# Shaping a minibinder against a VOC domain-containing protein

The target was a VOC domain-containing protein, and the surface covered by the binder was built from strands and their connecting loops. It offered aromatic and proline rings for nonpolar contact, interspersed with charged side chains and exposed backbone.

Target sequence: MREDGKIDYVEFPGGDMAATKAFYGQAFGWTFQDYGPDYQAFNEGLDGGFHADAAEAAPQPLVILYAHDLEAMEGKVRAAGGTIVRPIFAFPGGRRFHFRDPAGNELAVWSEG

Starting minibinder, 73 residues: RPEYDPENYRRVEVEFGGETLRATAFRARDGEVYLYFHGYGHSIPRLAPLNGRIRIRLDDEPIDPEELARLLR

This is the structural model for those sequences.
Amino acid sequence: MREDGKIDYVEFPGGDMAATKAFYGQAFGWTFQDYGPDYQAFNEGLDGGFHADAAEAAPQPLVILYAHDLEAMEGKVRAAGGTIVRPIFAFPGGRRFHFRDPAGNELAVWSEG
Amino acid sequence: RPEYDPENYRRVEVEFGGETLRATAFRARDGEVYLYFHGYGHSIPRLAPLNGRIRIRLDDEPIDPEELARLLR
């Protein structure tokens, strides 16, 4: 059950995917759901995945929050002193925006709608 | 039972909202085909409900969702 403002997902750049899977498997006992060559998902306390997206020149881990109403949440982020760095955009499966908190961390908020 | 087939995916381009998105189509263990849109792993939708809402190209050629599903094992 997804709740507004909660951490919902984390995406990591996977790099050498086989090596990354082997590391987390060996060190922490992680297992993965195989969504093809470009994505390995996990559910190890928080849902997440490793991506092999060539478009990421210097990819960083991305923490993704959830909100039912992205427009309202975007307003709350601004009012609390955050900066919208990528406005709401759509993709098949949902919508997302990116913000920067006052400490300079970039995060995203997503919704199905 | 057939062995796992590492060819159980296709990389495609998807037109949505005037944008071209890169995606990986794969058949999951539940028998359904899913699309991983590169960079959006928190939402990996099934292909079938997107029929008529997206346009798919495989190797620069249009392909409908049923035809794409038949290529995946």

All structures and changes in binding came from computation, not measurement. Each mutant was made from the current lead, initially the starting design, and ranked against it.

## 1. S43D/P45D

The S43D/P45D mutant was predicted to bind about as well as the current lead and was not kept. In a binder loop, Ser43 had hydrogen-bonded to the backbone of target Gly93 and rested against target Trp110, whereas aspartate only grazed Gly93. Position 45 stayed at the fringe of target Pro92. This loop apparently tolerated added negative charge.

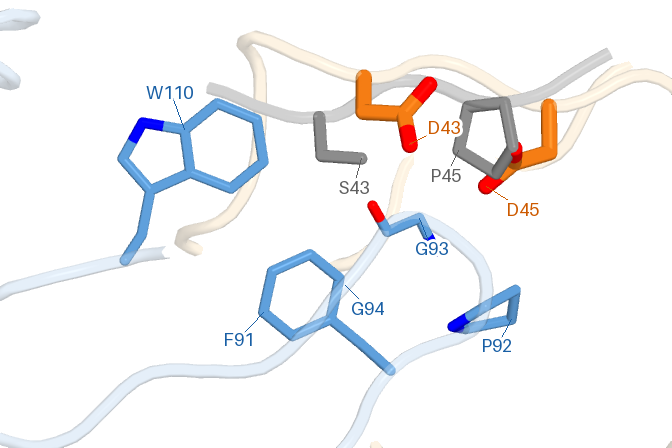
S43D/P45D near target Pro92, Gly93 and Trp110, with old side chains gray, new ones orange and target residues blue. Here and below, any dashes link polar atoms that lie close in one sampled model; the text goes by what most predictions agree on, which may be fewer bonds.

## 2. F16Y/T24W

For predicted binding, F16Y/T24W was harmful. Phe16, on the binder's first strand, had covered target Ala90, Phe91 and Pro92, while Thr24, on its second, had met target Pro37 and hydrogen-bonded to Asp38. The mutant could not be placed reliably, so a hydroxyl on a nonpolar patch and an oversized indole are only possible explanations.

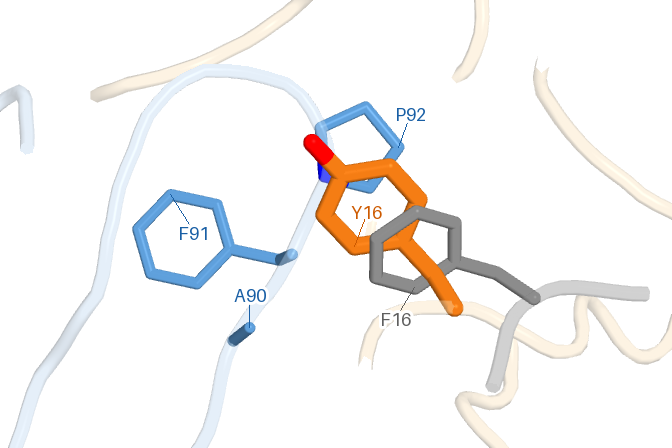
F16Y beside target Ala90, Phe91 and Pro92.

## 3. F26W/P45R

Modeled next was F26W/P45R, which appeared to leave binding unaffected. On the binder's second strand, tryptophan extended the contact with target Tyr35 to Gly36 and Pro37, while binder Arg45 hydrogen-bonded to the backbone of target Pro92. Binder Gly41 and His42 lost backbone hydrogen bonds, perhaps offsetting those gains, and the current lead stayed.

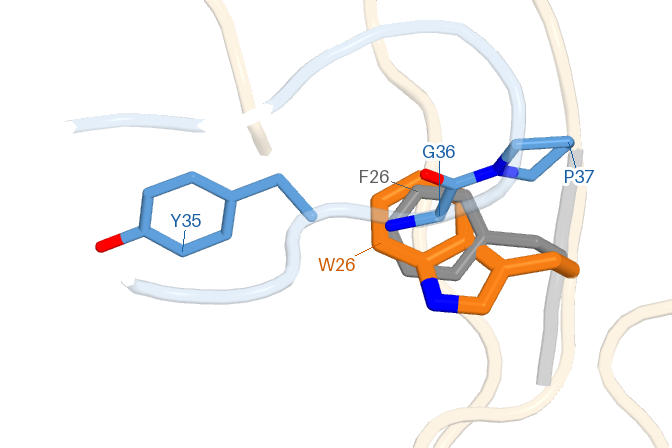
F26W near target Tyr35, Gly36 and Pro37, with the old binder laid onto the new pose.

## 4. L21F/F37Y

In essence, L21F/F37Y left predicted binding as it was. Binder Leu21, on the second strand, and Phe37, in a loop, had both leaned on target Pro92. Their replacements did too, with Phe21 also reaching target Phe91. The patch seemed to accept larger rings without rewarding them.

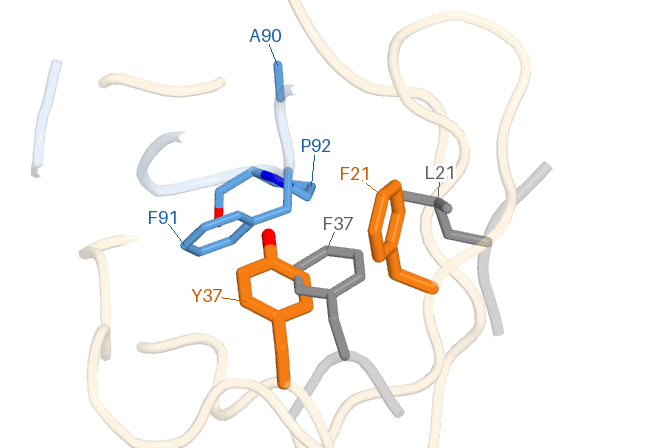
L21F/F37Y beside target Ala90, Phe91 and Pro92.

## 5. G39N/I54Q

The G39N/I54Q mutant was expected to bind worse. The backbone of binder Gly39 had hydrogen-bonded to target Asp53 and Arg96, while binder Ile54, also in a loop, had only brushed target Pro92. No dependable arrangement of the complex emerged, leaving the loss unexplained and neither replacement singled out.

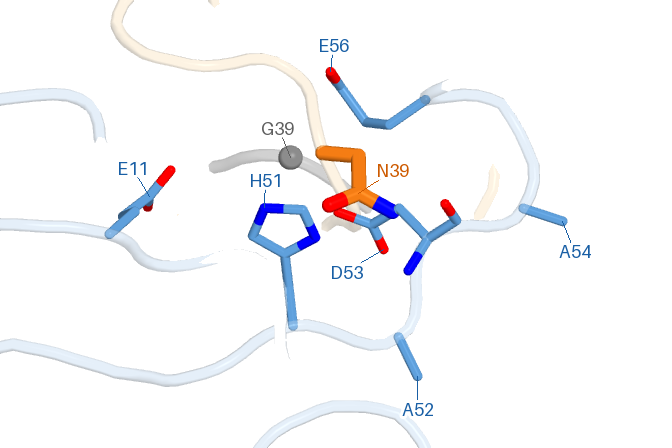
G39N near target Glu11, His51 and Asp53, with the mutant laid onto the earlier design's pose.

## 6. F26Y/H38P

For computed binding, F26Y/H38P was inconsequential. Binder Tyr26 held target Tyr35 more loosely than phenylalanine had. In the binder's loop, Pro38 preserved histidine's contact with target Asp53 and added Glu56, suggesting that the backbone there could accommodate proline's restricted geometry. Neither replacement was carried forward.

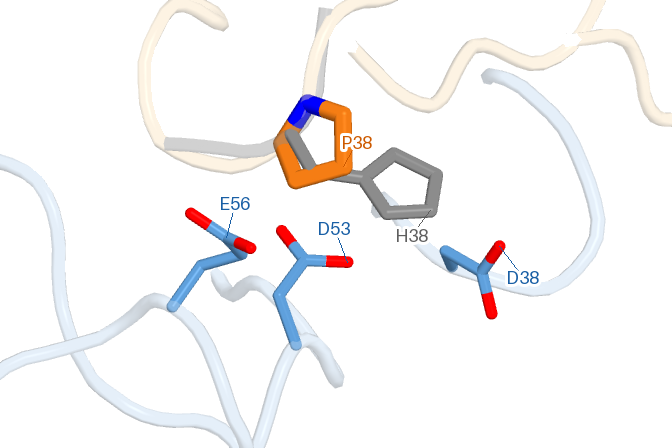
H38P near target Asp38, Asp53 and Glu56.

## 7. Y9F/I44K

When Y9F/I44K was modeled, binding appeared unchanged. Binder loop position 9 moved from target Pro37 to Gly36. Binder Ile44 had lain against target Tyr35 and Tyr39, but the charged lysine found no lasting partner. Binder Tyr36 picked up contact with target Tyr35, which may have compensated.

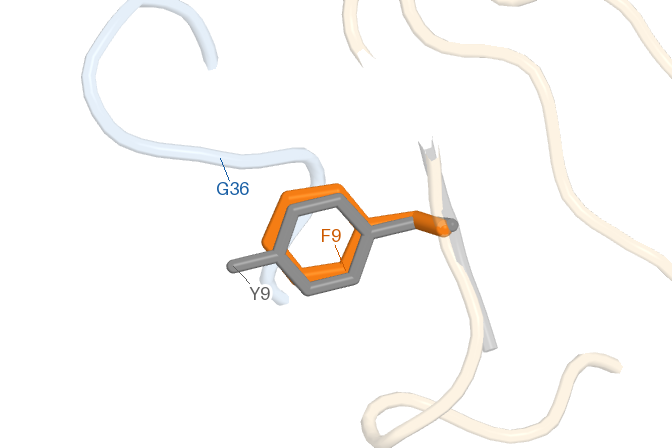
Y9F beside target Gly36, with the old binder laid onto the new pose.

## 8. Y36F/G41N

Y36F/G41N made essentially no difference to predicted binding. On the binder's third strand, losing the Tyr36 hydroxyl removed a hydrogen bond to target Asp53, and the ring retained only target Tyr39. Binder Asn41 rested on target Tyr9 but lacked glycine's backbone hydrogen bonds to that residue and Glu11. A new bond from binder His38 to target Asp53 possibly softened these losses.

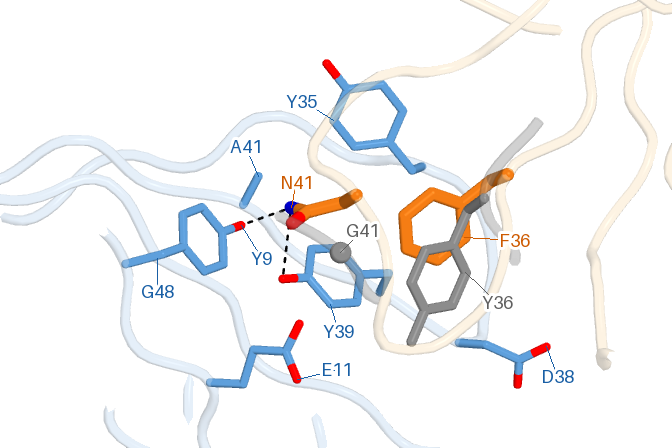
Y36F/G41N among target Tyr9, Glu11, Asp38 and Tyr39.

## 9. L21K/F37D

The L21K/F37D mutant bound worse in the prediction. Both original binder side chains had given target Pro92 a hydrophobic neighbor, and the charged pair yielded no trustworthy pose. Since phenylalanine and tyrosine had been tolerated at these positions, the likely inference is that at least one of them needed nonpolar surface.

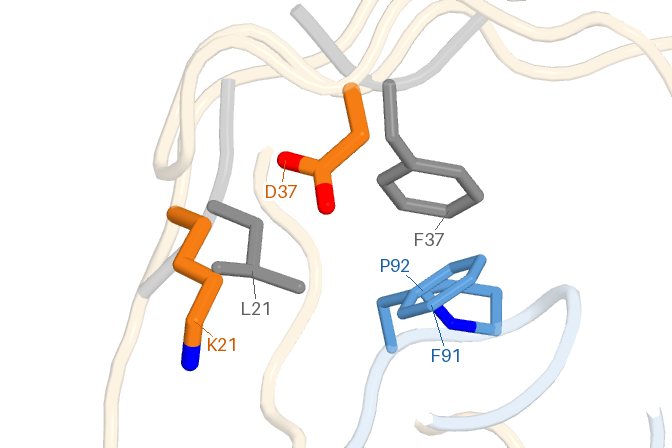
L21K/F37D beside target Phe91 and Pro92.

## 10. Y40F/H42P

For modeled binding, Y40F/H42P was of little consequence. Binder loop position 40 kept target Phe89 and Phe91 but let go of Arg96. Binder His42 had nestled among target Tyr9, Ile64, Phe91, Arg96 and Trp110, hydrogen-bonding to Glu11 and Arg96; proline retained only Tyr9. The contacts do not explain why so much could be surrendered so cheaply.

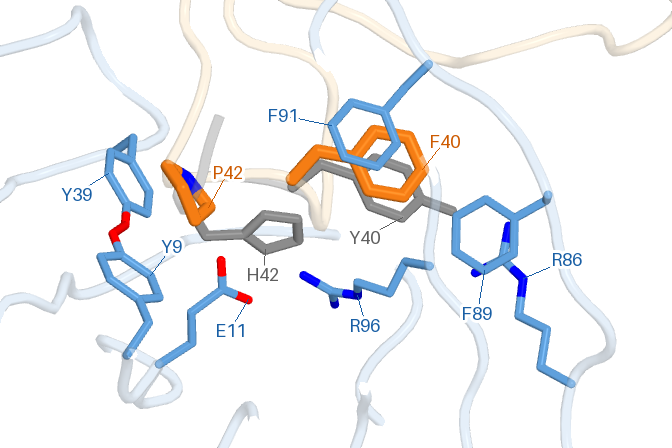
Y40F/H42P among target Tyr9, Glu11, Phe89, Phe91 and Arg96.

## 11. G17Q/F26I

Here the model carried G17Q/F26I, which appeared to enhance binding greatly, and this mutant became the current lead. Binder loop residue Gly17 had lacked a stable partner, and glutamine just reached target Ala90. Binder Ile26 maintained phenylalanine's hydrophobic contact with target Tyr35, now joined by binder Tyr34, while hydrogen bonds to target Asp53 disappeared. These modest changes do not account for so large a gain, and neither replacement can be credited alone.

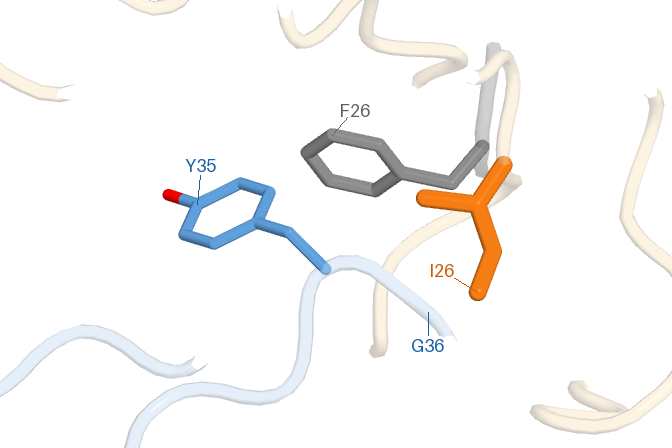
F26I beside target Tyr35 and Gly36.

## 12. Y36L/H38P

Y36L/H38P boosted predicted binding, and both replacements entered the current lead. Binder Leu36 lay against target Tyr35 and Tyr39, where tyrosine had met Asp38 and Tyr39. Binder position 38 moved from target Ala54 and Glu56 to Asp38. The whole binder shifted, bringing its Arg1 against target Tyr35, Ala41 and the Phe42 backbone.

Leucine plausibly suited the aromatic neighbors while proline stiffened the loop. However, H38P had earlier belonged to a neutral pair, so any benefit from it may have depended on its surroundings.

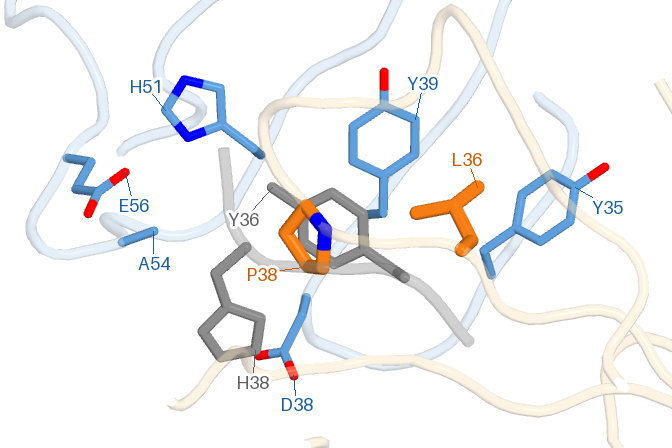
Y36L/H38P among target Tyr35, Asp38, Tyr39, Ala54 and Glu56.

## 13. R11L/G39N

The R11L/G39N mutant was computed to bind about equally and was not kept. On the binder's first strand, Leu11 gave up arginine's salt bridge to target Asp38 but stayed against Pro37, suggesting that the charge was dispensable. Binder Asn39 preserved the backbone hydrogen bond to target Arg96, so glycine was apparently not required in this setting.

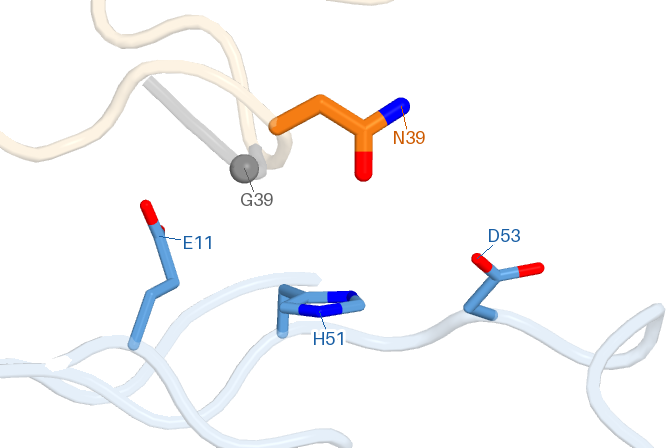
G39N near target Glu11, His51 and Asp53.

## 14. P38L/G41Y

For predicted binding, P38L/G41Y was very harmful. Binder Leu38 lost proline's contact with target Asp38 and only skimmed Asp53. Binder Tyr41 met target Tyr39 and kept the backbone bond to Glu11, but not the one to Tyr9. The salt bridge from binder Arg22 to target Asp38 also vanished. Releasing proline's constraint, inserting a bulky ring, or both may have distorted the loop.

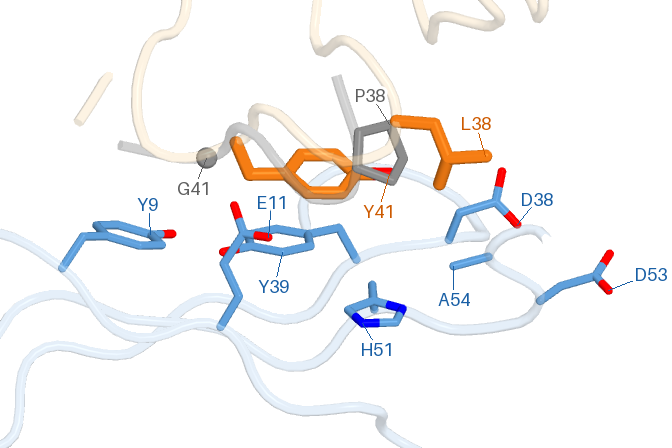
P38L/G41Y among target Tyr9, Glu11, Asp38, Tyr39 and Asp53.

## 15. R11K/P45L

As modeled, R11K/P45L appeared to impair binding severely. Binder Lys11 retained the salt bridge to target Asp38 but left Pro37, while binder Leu45 kept target Pro92 but left Gly93. The binder shifted, and its Arg1 lost hold of target Tyr35, Ala41 and Phe42. Because the starting design had tolerated aspartate and arginine at position 45, the damage may reflect disturbance of this particular pose more than a general need for proline.

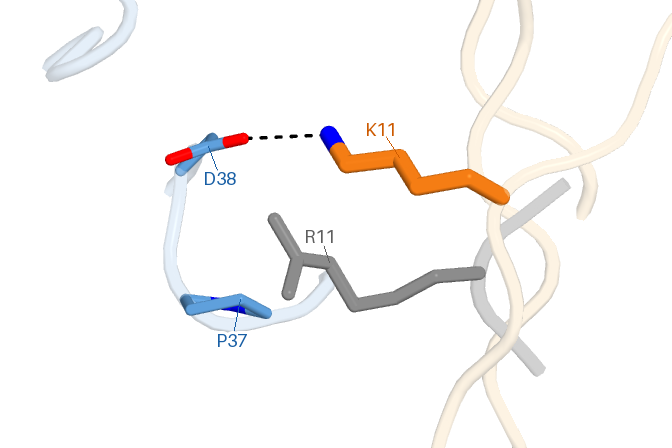
R11K beside target Pro37 and Asp38.

## 16. R1Y/L50F

The net effect of R1Y/L50F was to reduce predicted binding. At the binder's amino terminus, tyrosine preserved hydrogen bonds to target Tyr9, Gln33 and the Phe42 backbone, but lost the Asp47 salt bridge and Tyr35 contact. Binder loop position 50 touched target Pro92 as either leucine or phenylalanine. Either new ring may have fitted awkwardly, but the contacts do not settle the cause.

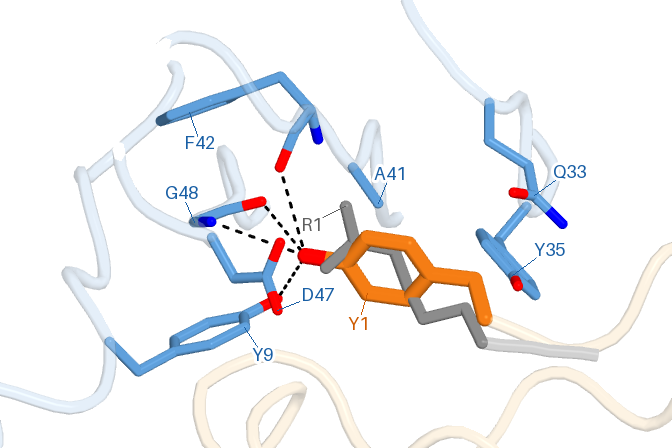
R1Y among target Tyr9, Gln33, Tyr35, Phe42 and Asp47.

## 17. F16L/I26T

The F16L/I26T mutant was predicted to bind worse. Binder Leu16 still met target Ala90, Phe91 and Pro92, though without phenylalanine's broad face. Binder Ile26 had by now only grazed target Tyr35, and the smaller, polar threonine made no persistent contact. Binder Tyr4 and Thr24 also lost hydrogen bonds to the target backbone. Thinner hydrophobic coverage at either site is a reasonable explanation.

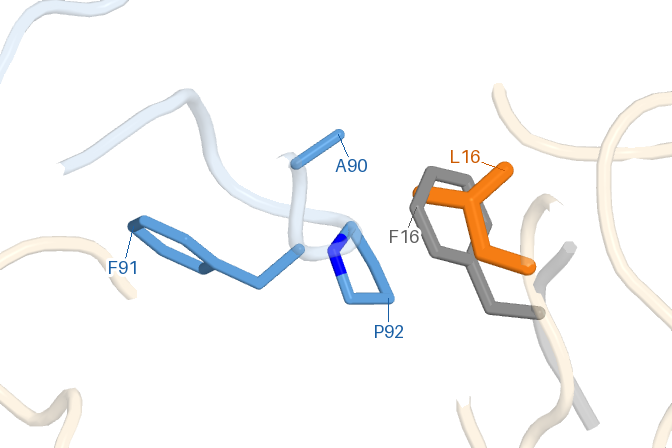
F16L beside target Ala90, Phe91 and Pro92.

## 18. R1E/R22S

For expected binding, R1E/R22S was inconsequential. Binder Arg1 had held a network including a salt bridge to target Asp47, and binder Arg22, on the second strand, had engaged target Asp38 and the Ala52 backbone. Neither replacement stayed in touch with the target. Such polar contacts may have contributed little overall, since forming them means giving up favorable interactions with water.

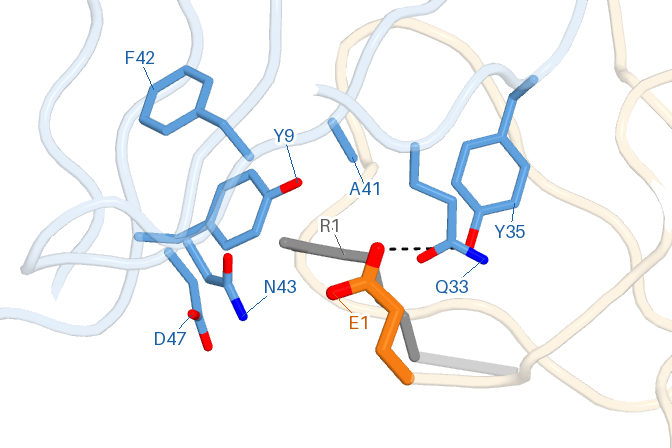
R1E near target Tyr9, Gln33, Tyr35 and Asp47.

## 19. R11V/I26F

In the model, R11V/I26F appeared to enhance binding, and this mutant became the current lead. Binder Val11 kept target Pro37 while dropping the Asp38 salt bridge, and restoring binder Phe26 firmed up a marginal contact with target Tyr35. Valine's preference for strands may have helped, as may phenylalanine's longer reach in the shifted pose, but their contributions were not separated.

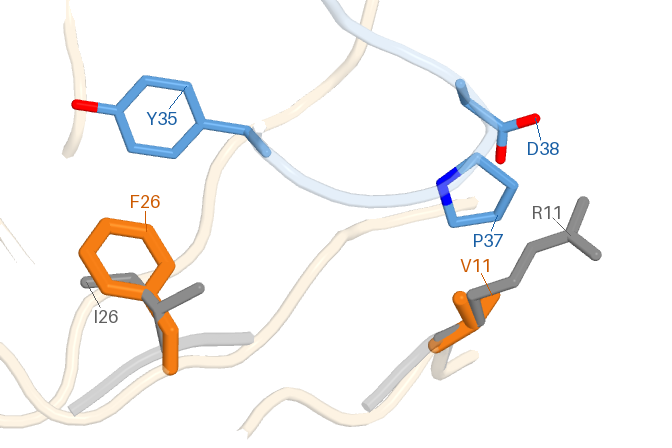
R11V/I26F beside target Tyr35, Pro37 and Asp38.

## The best design and what the target favors

The last mutant was the best overall, with far better predicted binding than the start and a confidently modeled interface. It carried R11V/G17Q/Y36L/H38P, position 26 having returned to phenylalanine.

Final sequence: RPEYDPENYRVVEVEFQGETLRATAFRARDGEVYLLFPGYGHSIPRLAPLNGRIRIRLDDEPIDPEELARLLR

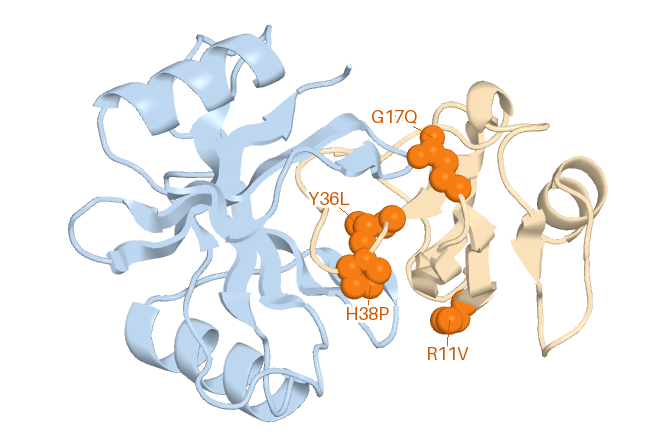
The whole final complex, with the target pale blue, the binder pale orange and side chains differing from the start as orange spheres.

The predictions favored hydrophobic coverage of two target patches. Around target Ala90, Phe91 and Pro92, this came from binder Phe16, Leu21, Phe37, Pro45 and Leu50, with larger rings acceptable at 21 and 37. Around target Tyr35, Pro37 and Tyr39, the favored binder combination was a compact nonpolar side chain at 11, phenylalanine at 26 and leucine at 36.

Between the patches, the preferred binder loop had proline at 38 and glycine at 41. Its backbone hydrogen-bonded to target Glu11 and Arg96, while its Tyr40, His42 and Ser43 met the target's aromatic rings, although each had tolerated replacement in the starting design. Binder Gln17 accompanied a large predicted gain and is worth retaining, despite its unclear role.

The predictions gave little reason to preserve salt bridges from binder positions 1, 11 or 22. They disfavored charges at 21 and 37, smaller side chains at 16 and 26, added bulk at 16 and 24, and new rings at 1 and 50, as well as G39N/I54Q and, most strongly, P38L/G41Y and R11K/P45L. Each warning applies to a pair, since no replacement was modeled alone.